Side-chain mutations in a minibinder directed at ribosomal protein uS8

A phenylalanine displayed on a loop marks the site considered here on the target, small ribosomal subunit protein uS8 from Gammaproteobacteria. The binder is a helical minibinder of 69 residues. All structures and binding outcomes below are computed predictions, and none has been measured.

Target sequence: MTDPIADLLTRIRNALMRKKESVNAPYSKLKHELTKLLVKEGYLASVKKVKKDFDELEITLKYFNDQPVIKELVRESKPGLRQYISYKDIKPHKRGLGIKVLTTSKGLMTDRQAIKSEMGGEIICRVF

Starting binder sequence: DAGLSLAQRRRKANKNVIFWGIQLPVLVARLKNSGDDDDDEKIQIIKDIISVSKELLKAMKYYARLLAQ

Predicted complex (target, then binder):
């Protein structure tokens, strides 16, 4: 069993450490939704699905003053170890400046969105 | 901080300026991408921008004072 989200986050971290402009990862709907959310929240510049031999995501990384905008990118839960958390129990990341990403019955959302919508879920990663 | 040299304080102050400074482009993108019909979200993002801007100004003033020594 693999952890495709952990693989995605590792590819992003490694590319940022090497100061690359972009990184590719194998396509999946979940990965695409996660990277779209990170673009919306200001951590990535863009993402698009590209068709080569196999479908891939092309993720454009974001820098400010030659520093990665993403300072922290951490996998929180794993396949096979699911932990539901109520919206009432979500703690802010970096005093609200960072985000936590949750899977919910209505899809991926940030911790702020989950609290506003009164929806619990599983925290899959945190970003700062 | 009695335990740090001037060089150590300068390095720490520089990192603090960068820490707060990087938050602004993240927050600006978040504001740009917020929905037109979510005024509460926009207000909270603007409050966060204001708060981070105040911290950045403090960090910049302190760093400038250390450089002047």
């Amino acid at each position: 069993m693999t952890d495709p989200i952990a693989d995605l986050l590792t590819r992003i971290r490694n590319a940022l450490m090497r100061k690359k402009e972009s990184v590719n990862a194998p396509y999946s709907k979940l990965k695409h939704e996660l990277t779209k959310l990170l673009v919306k929240e200001g951590y990535l510049a863009s993402v698009k699905k590209v068709k080569k031999d196999f479908d891939e995501l092309e993720i454009t990384l974001k820098y400010f003053n030659d520093q990665p905008v993403i300072k922290e990118l951490v996998r929180e839960s794993k396949p096979g170890l699911r932990q539901y958390i109520s919206y009432k129990d979500i703690k802010p990341h970096k005093r609200g400046l960072g985000i936590k990403v949750l899977t919910t019955s209505k899809g991926l959302m940030t911790d702020r969105q989950a609290i506003k919508s009164e929806m619990g879920g599983e925290i899959i990663c945190r970003v700062f | 901080d009695a335990g740090l040299s001037l060089a150590q304080r300068r390095r720490k102050a520089n990192k603090n300026v960068i820490f707060w400074g990087i938050q602004l482009p993240v927050l600006v993108a978040r504001l740009k991408n917020s929905g037109d019909d979510d005024d509460d979200e926009k207000i909270q993002i603007i409050k966060d921008i204001i708060s981070v801007s105040k911290e950045l100004l403090k960090a910049m003033k302190y760093y400038a004072r250390l450089l002047a020594q």

In the starting model, helix 1 of the binder lays I22 and P25 against that phenylalanine, target F64. Along the same helix, F19 and Q23 meet target F128, W20 meets target L97, and V26 meets target Y43. Binder R30, D38 and D48 form salt bridges with target E41, K116 and R112, respectively. Each step mutates the running best, initially this design, and is compared with it.

Step 1. When D to L at position 48 is modeled, the complex with the target is stabilized. This helix 2 residue gives up its salt bridge with target R112 and only grazes target R95, G96 and L97. Among other shifts, binder R30 gains hydrogen bonds to the backbone of target G96 and L97, so the benefit may be indirect. The mutation is carried forward.

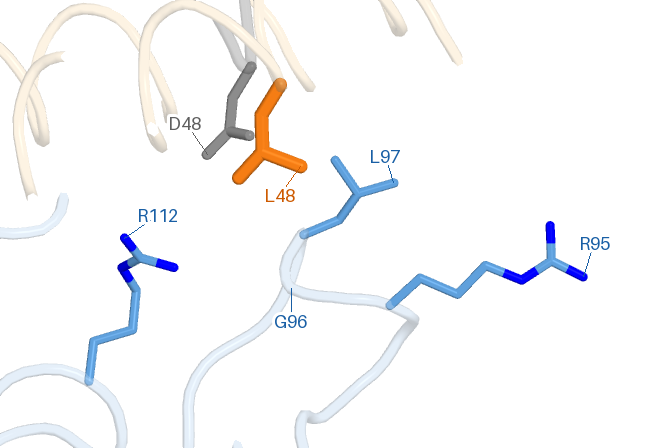
D to L at position 48, with the old side chain in gray, the new one in orange, and target R95, G96, L97 and R112 in blue. In every panel, a dashed line is a polar contact in that particular model; the text follows the consensus of the predictions, so the two can differ.

Step 2. Put simply, P to I at position 25 is predicted to make the binder hold the target more tightly. Both residues rest against target F64, but binder I18 now also reaches target F64 and N65, while binder R30 loses its hydrogen bond to target Y43. Proline lacks the backbone amide hydrogen that a helix uses, so its removal may let helix 1 sit better. The mutation is kept.

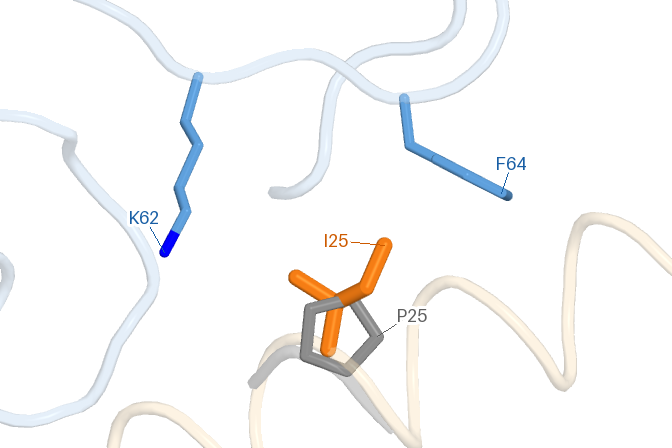
P to I at position 25, beside target K62 and F64.

Step 3. If D to S at position 40 is tested, it is expected to come out about level with the running best. Neither side chain at this helix 2 position keeps a steady contact with the target. Binder E41 gains a salt bridge with target K116, to no evident benefit, and the mutation is dropped.

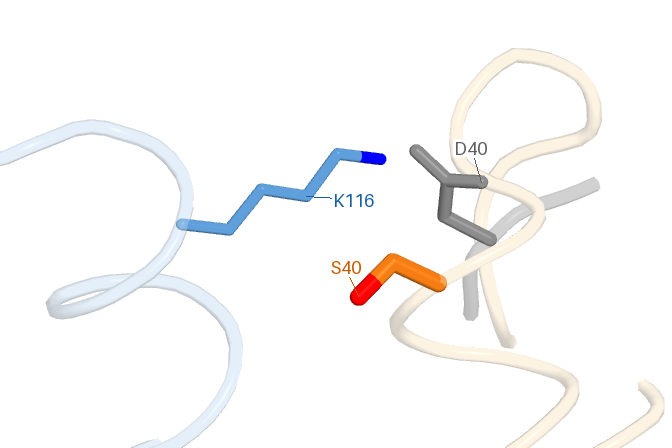
D to S at position 40, with target K116.

Step 4. In the model, N to R at position 16 leaves the binder about as sticky toward the target as before. Although the position lies on helix 1, neither residue engages the target persistently, so the added charge has no regular partner there. Binder N16 stays.

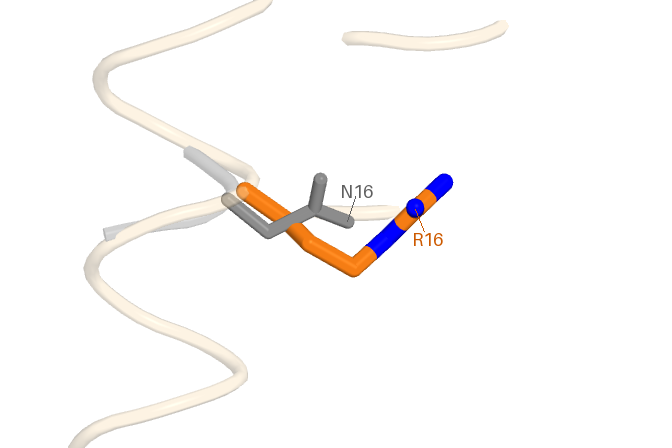
N to R at position 16, with no target residue near enough to draw.

Step 5. When D to E at position 40 is modeled, the complex is essentially unaffected. Glutamate keeps the negative charge and extends its reach, yet it too finds no lasting target contact. The running best is unchanged.

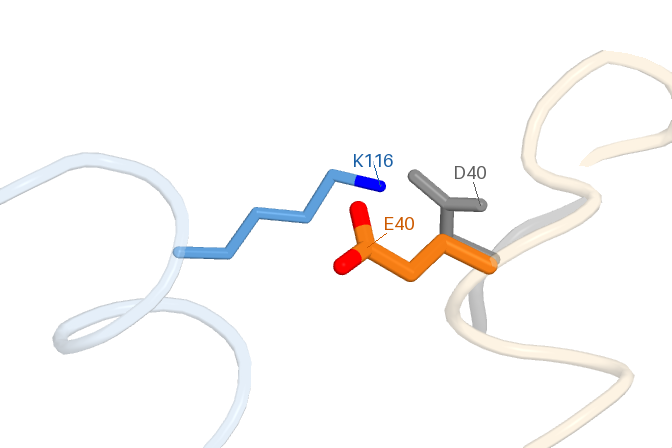
D to E at position 40, with target K116.

Step 6. I to Y at position 22 is predicted to make the binder stick far less tightly. The isoleucine, on helix 1, nestles against target F64 and V69. The tyrosine variant cannot be placed reliably on the target, so its contacts are unknown. A plausible inference is that a large ring with a polar tip does not fit this nonpolar spot. Binder I22 is retained.

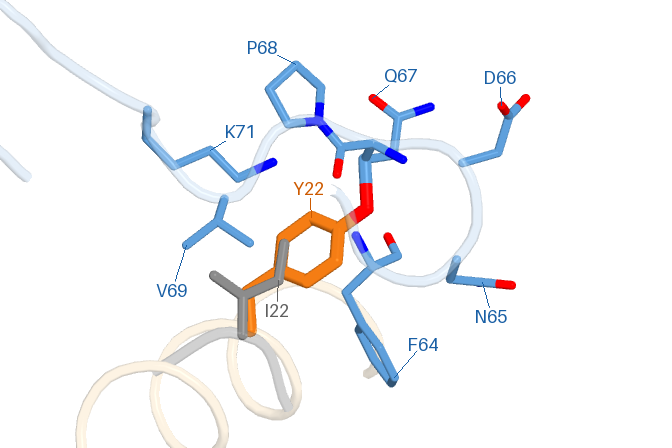
I to Y at position 22, with target residues including F64, Q67, V69 and K71.

Step 7. A test of I to V at position 18 is expected to place it roughly level with the running best. Valine is shorter by a carbon but touches the same target loop residues, F64, N65 and Q67, which suggests that the extra carbon contributes little. The mutation is not adopted.

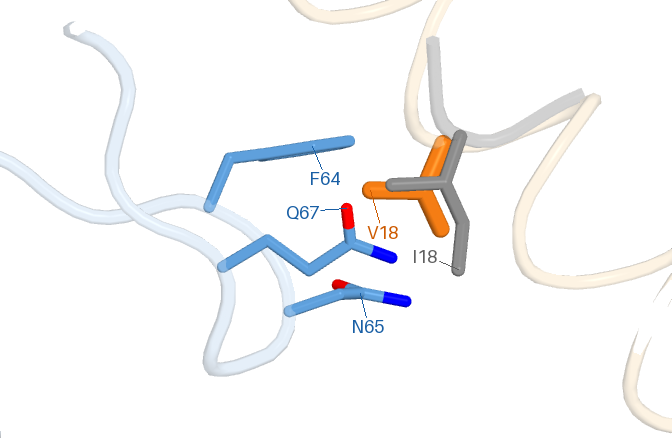
I to V at position 18, beside target F64, N65 and Q67.

Step 8. By prediction, N to H at position 33 renders the binder neither appreciably more nor less sticky. Both residues lie against target K40 from the end of helix 1. Histidine adds a hydrogen bond to that lysine's backbone, perhaps merely replacing one made with water. Binder N33 remains.

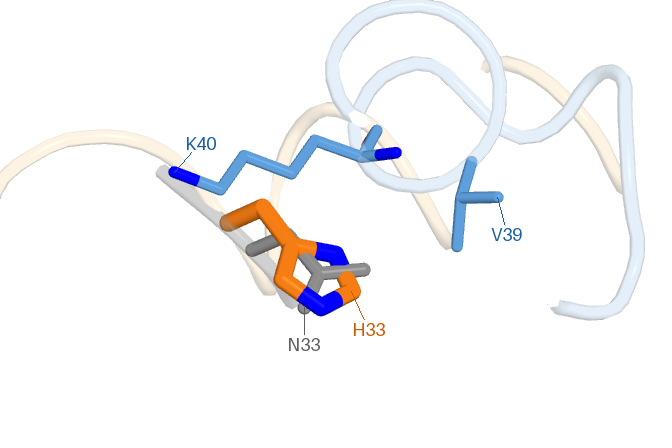
N to H at position 33, beside target V39 and K40.

Step 9. Modeling Q to K at position 23 leaves the stability of the complex about the same. Lysine leans on target F128 as glutamine does, probably because both offer a chain of methylene groups to the ring. Binder I22 regains a contact with target Q67, but the mutation is not kept.

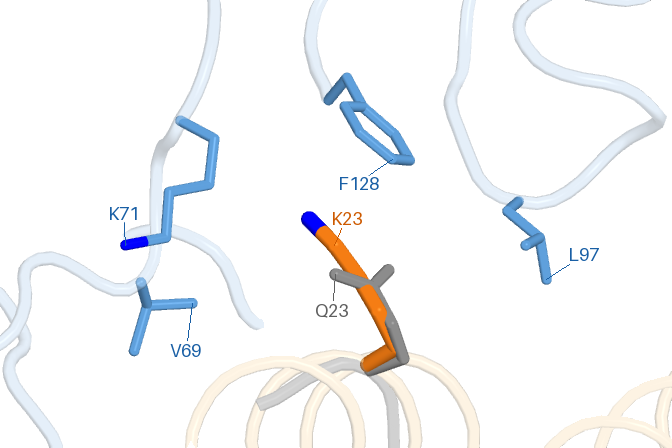
Q to K at position 23, with target V69, K71, L97 and F128.

Step 10. With I to D at position 25, the binder is predicted to stick much as before. Aspartate still touches target F64 and adds a salt bridge with target K62, while binder I18 loses its contact with target F64. That such different residues perform alike suggests that the gain in step 2 comes mainly from removing proline. Binder I25 stays.

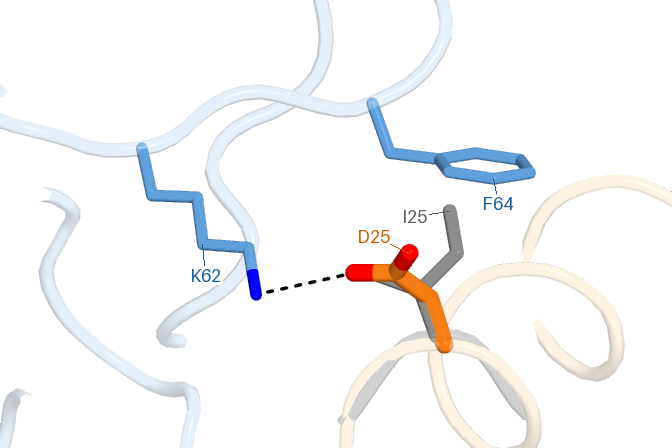
I to D at position 25, beside target K62 and F64.

Step 11. If E to T at position 41 is tested, it is expected to come out ahead of the running best. The helix 2 glutamate only brushes target R112 and K116, and threonine has no steady partner in this model, so local contacts do not explain the gain. Elsewhere, binder W20 settles against target L97, and binder R30 trades hydrogen bonds to the backbone of target G96 and L97 for bonds to target Y43 and the backbone of target E41. The mutation is carried forward.

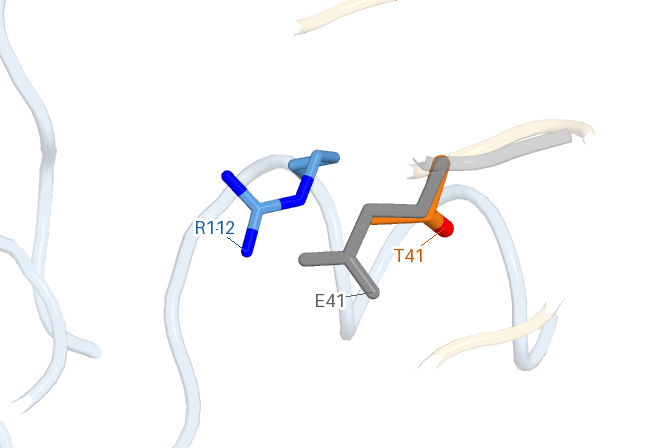
E to T at position 41, with target R112.

Step 12. On this new background, D to S at position 40 leaves the computed stickiness about the same. The aspartate now forms a salt bridge with target K116, which serine hardly reaches. The bridge appears dispensable, possibly because binder D38 pairs with the same lysine. Binder D40 is retained.

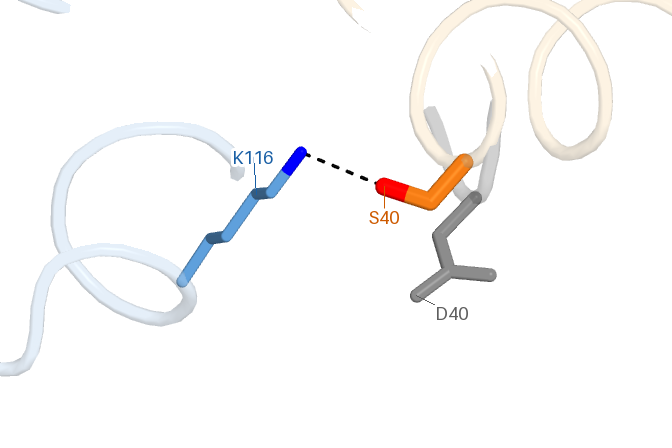
D to S at position 40, shown with target K116.

Step 13. When F to T at position 19, D to M at position 38, T to E at position 41 and V to D at position 52 are modeled together, the complex is strongly destabilized. Binder positions 19 and 23 lose contact with target F128, and binder positions 20 and 52 with target L97. Binder M38 cannot keep the salt bridge with target K116, although binder E41 forms one. Lost nonpolar packing is a likely cause, but no single mutation can be blamed. None is kept.

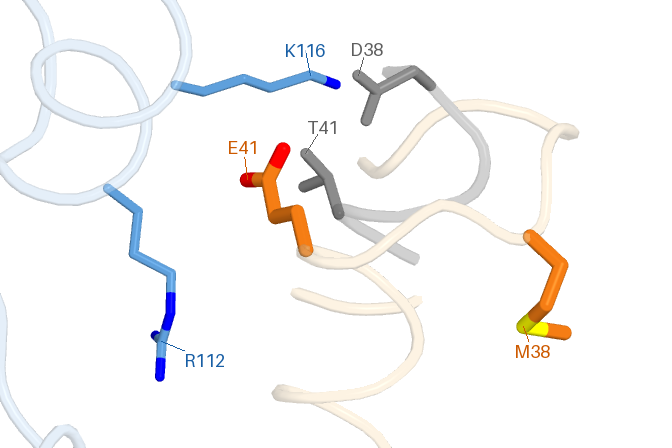
T to E at position 41 and D to M at position 38, with target R112 and K116.

Step 14. Put simply, D to L at position 37 makes the predicted binding weaker. The aspartate, in the binder's loop, forms a salt bridge with target K40, whereas leucine finds nothing to hold. The loss probably reflects exchanging a charge pair for an exposed nonpolar group. Binder D37 stays.

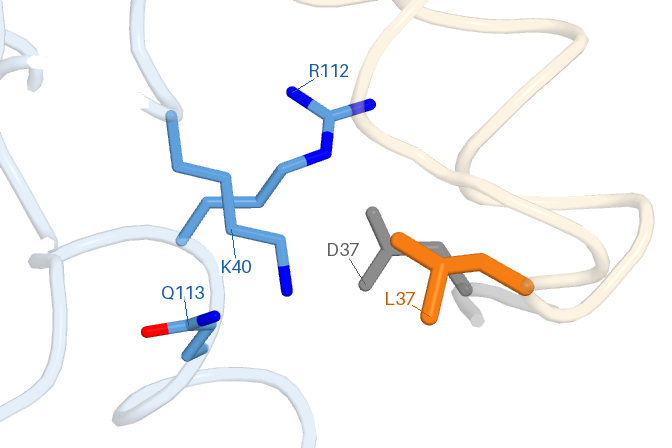
D to L at position 37, with target K40, R112 and Q113.

Step 15. Tested together, N to F at position 14, F to L at position 19, L to D at position 48 and Y to H at position 62 are expected to finish ahead of the running best. Binder F14 skims target N65, binder L19 preserves the packing against target F128, and binder D48 restores the salt bridge with target R112. Binder position 62 has no steady contact either way, while binder Q23 moves from target F128 to target L97 and hydrogen bonds to its backbone. The credit cannot be divided, so this does not show that undoing step 1 helps by itself. The whole set is carried forward.

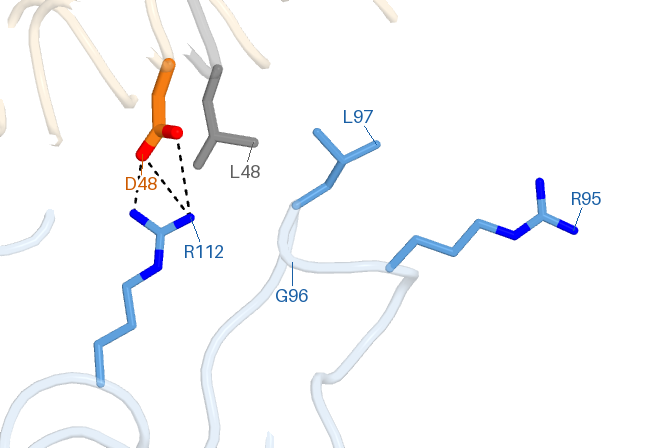
L to D at position 48, with target R95, G96, L97 and R112.

Step 16. In the model, S to V at position 34 renders the binder far less sticky. The loop serine touches target K40 only lightly, and valine makes no lasting contact. However, binder N33 loses backbone-mediated hydrogen bonds with target V39 and K40, and binder V26 leaves target G42. A beta-branched residue may disfavor the turn that positions the end of helix 1. The mutation is discarded.

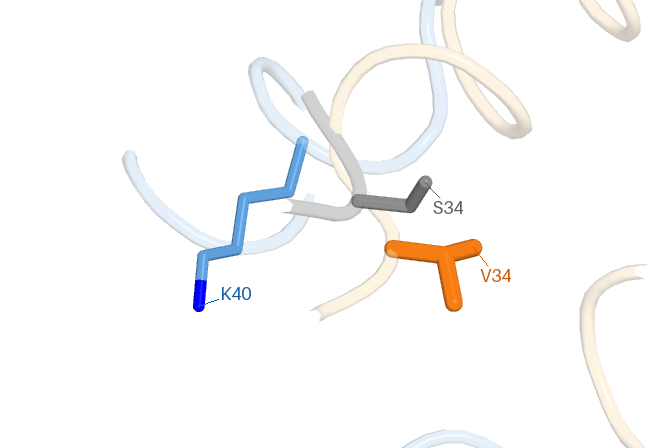
S to V at position 34, with target K40.

Step 17. When V to R at position 26 is modeled, the complex is about as stable as before. Arginine keeps valine's contacts with target G42 and Y43, reaches target V69, and adds a salt bridge with target E41 and hydrogen bonds to its backbone and to target Y43. Meanwhile, binder I18 loses target F64 and binder Q23 loses target L97, so gains and losses may cancel. Binder V26 remains.

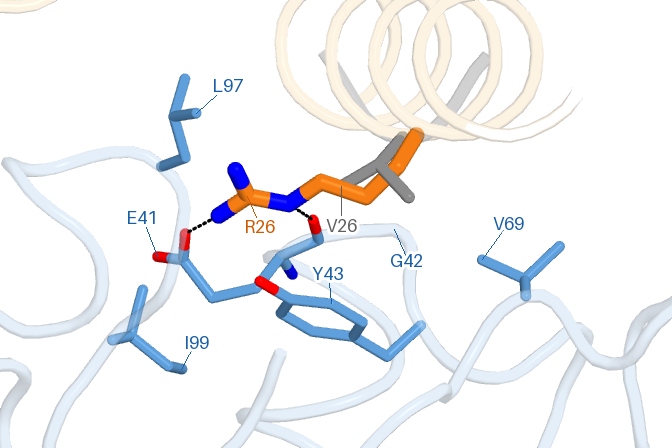
V to R at position 26, with target residues including E41, G42, Y43 and V69.

Step 18. Together, I to V at position 18, S to E at position 34, D to R at position 40 and D to S at position 48 are predicted to make the binder stick far less tightly. Binder V18 still meets target F64 and N65, and binder E34 pairs with target K116. Binder R40 has no stable partner, and binder S48 forfeits the salt bridge with target R112. Valine alone is neutral in step 7, which hints at the other mutations without isolating any. The set is dropped.

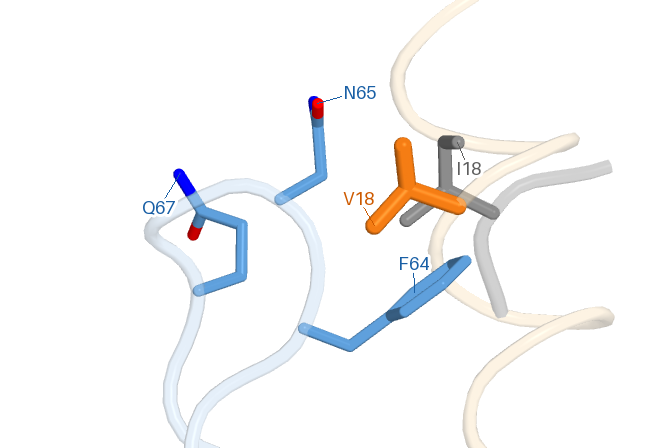
I to V at position 18, shown with target F64, N65 and Q67.

Step 19. If R to Y at position 30 is tested, it is expected to fall far behind the running best. The arginine lies against target E41, pairs with its carboxylate and hydrogen bonds to its backbone. The variant yields no trustworthy placement on the target. Tyrosine cannot supply the positive charge, which suggests that the arginine anchors helix 1. Binder R30 is retained.

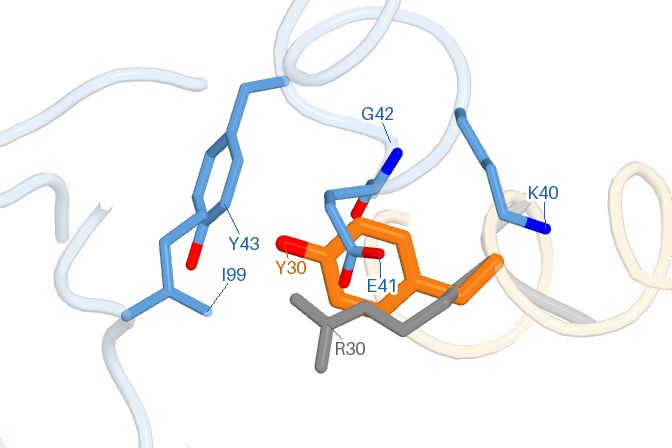
R to Y at position 30, with the variant laid onto the earlier design's pose beside target K40, E41, G42, Y43 and I99.

The best design overall is that of step 15, which is predicted to bind far better than the start and has a confidently modeled interface. It carries F14, L19, I25, T41 and H62, with position 48 returned to aspartate.

Final binder sequence: DAGLSLAQRRRKAFKNVILWGIQLIVLVARLKNSGDDDDDTKIQIIKDIISVSKELLKAMKHYARLLAQ

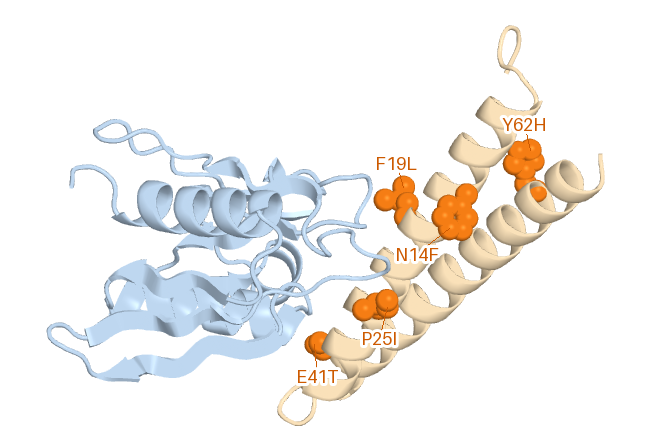
The whole final complex, with the target in pale blue, the binder in pale orange and the side chains that differ from the start as orange spheres.

The predictions favor a helix that presents compact nonpolar side chains to the loop around target F64: isoleucine at binder position 22, and isoleucine or valine at 18. Position 25 accepts isoleucine or aspartate in preference to proline. The same helix covers target F128 with leucine or phenylalanine at 19, target L97 with tryptophan at 20 and glutamine at 23, and target G42 and Y43 with valine or arginine at 26.

Beyond this patch, the predictions favor complementary charges: binder R30 against target E41, and binder D37 and D38 against target K40 and K116, although D38 is never mutated alone. Binder D48 pairs with target R112, but leucine also serves there. Threonine is preferred to glutamate at binder position 41, while binder positions 16, 33 and 40 tolerate the single mutations tried. The binder changes to avoid, on these predictions, are tyrosine at 22 or 30, valine in place of the loop serine at 34, and leucine in place of the acid at 37.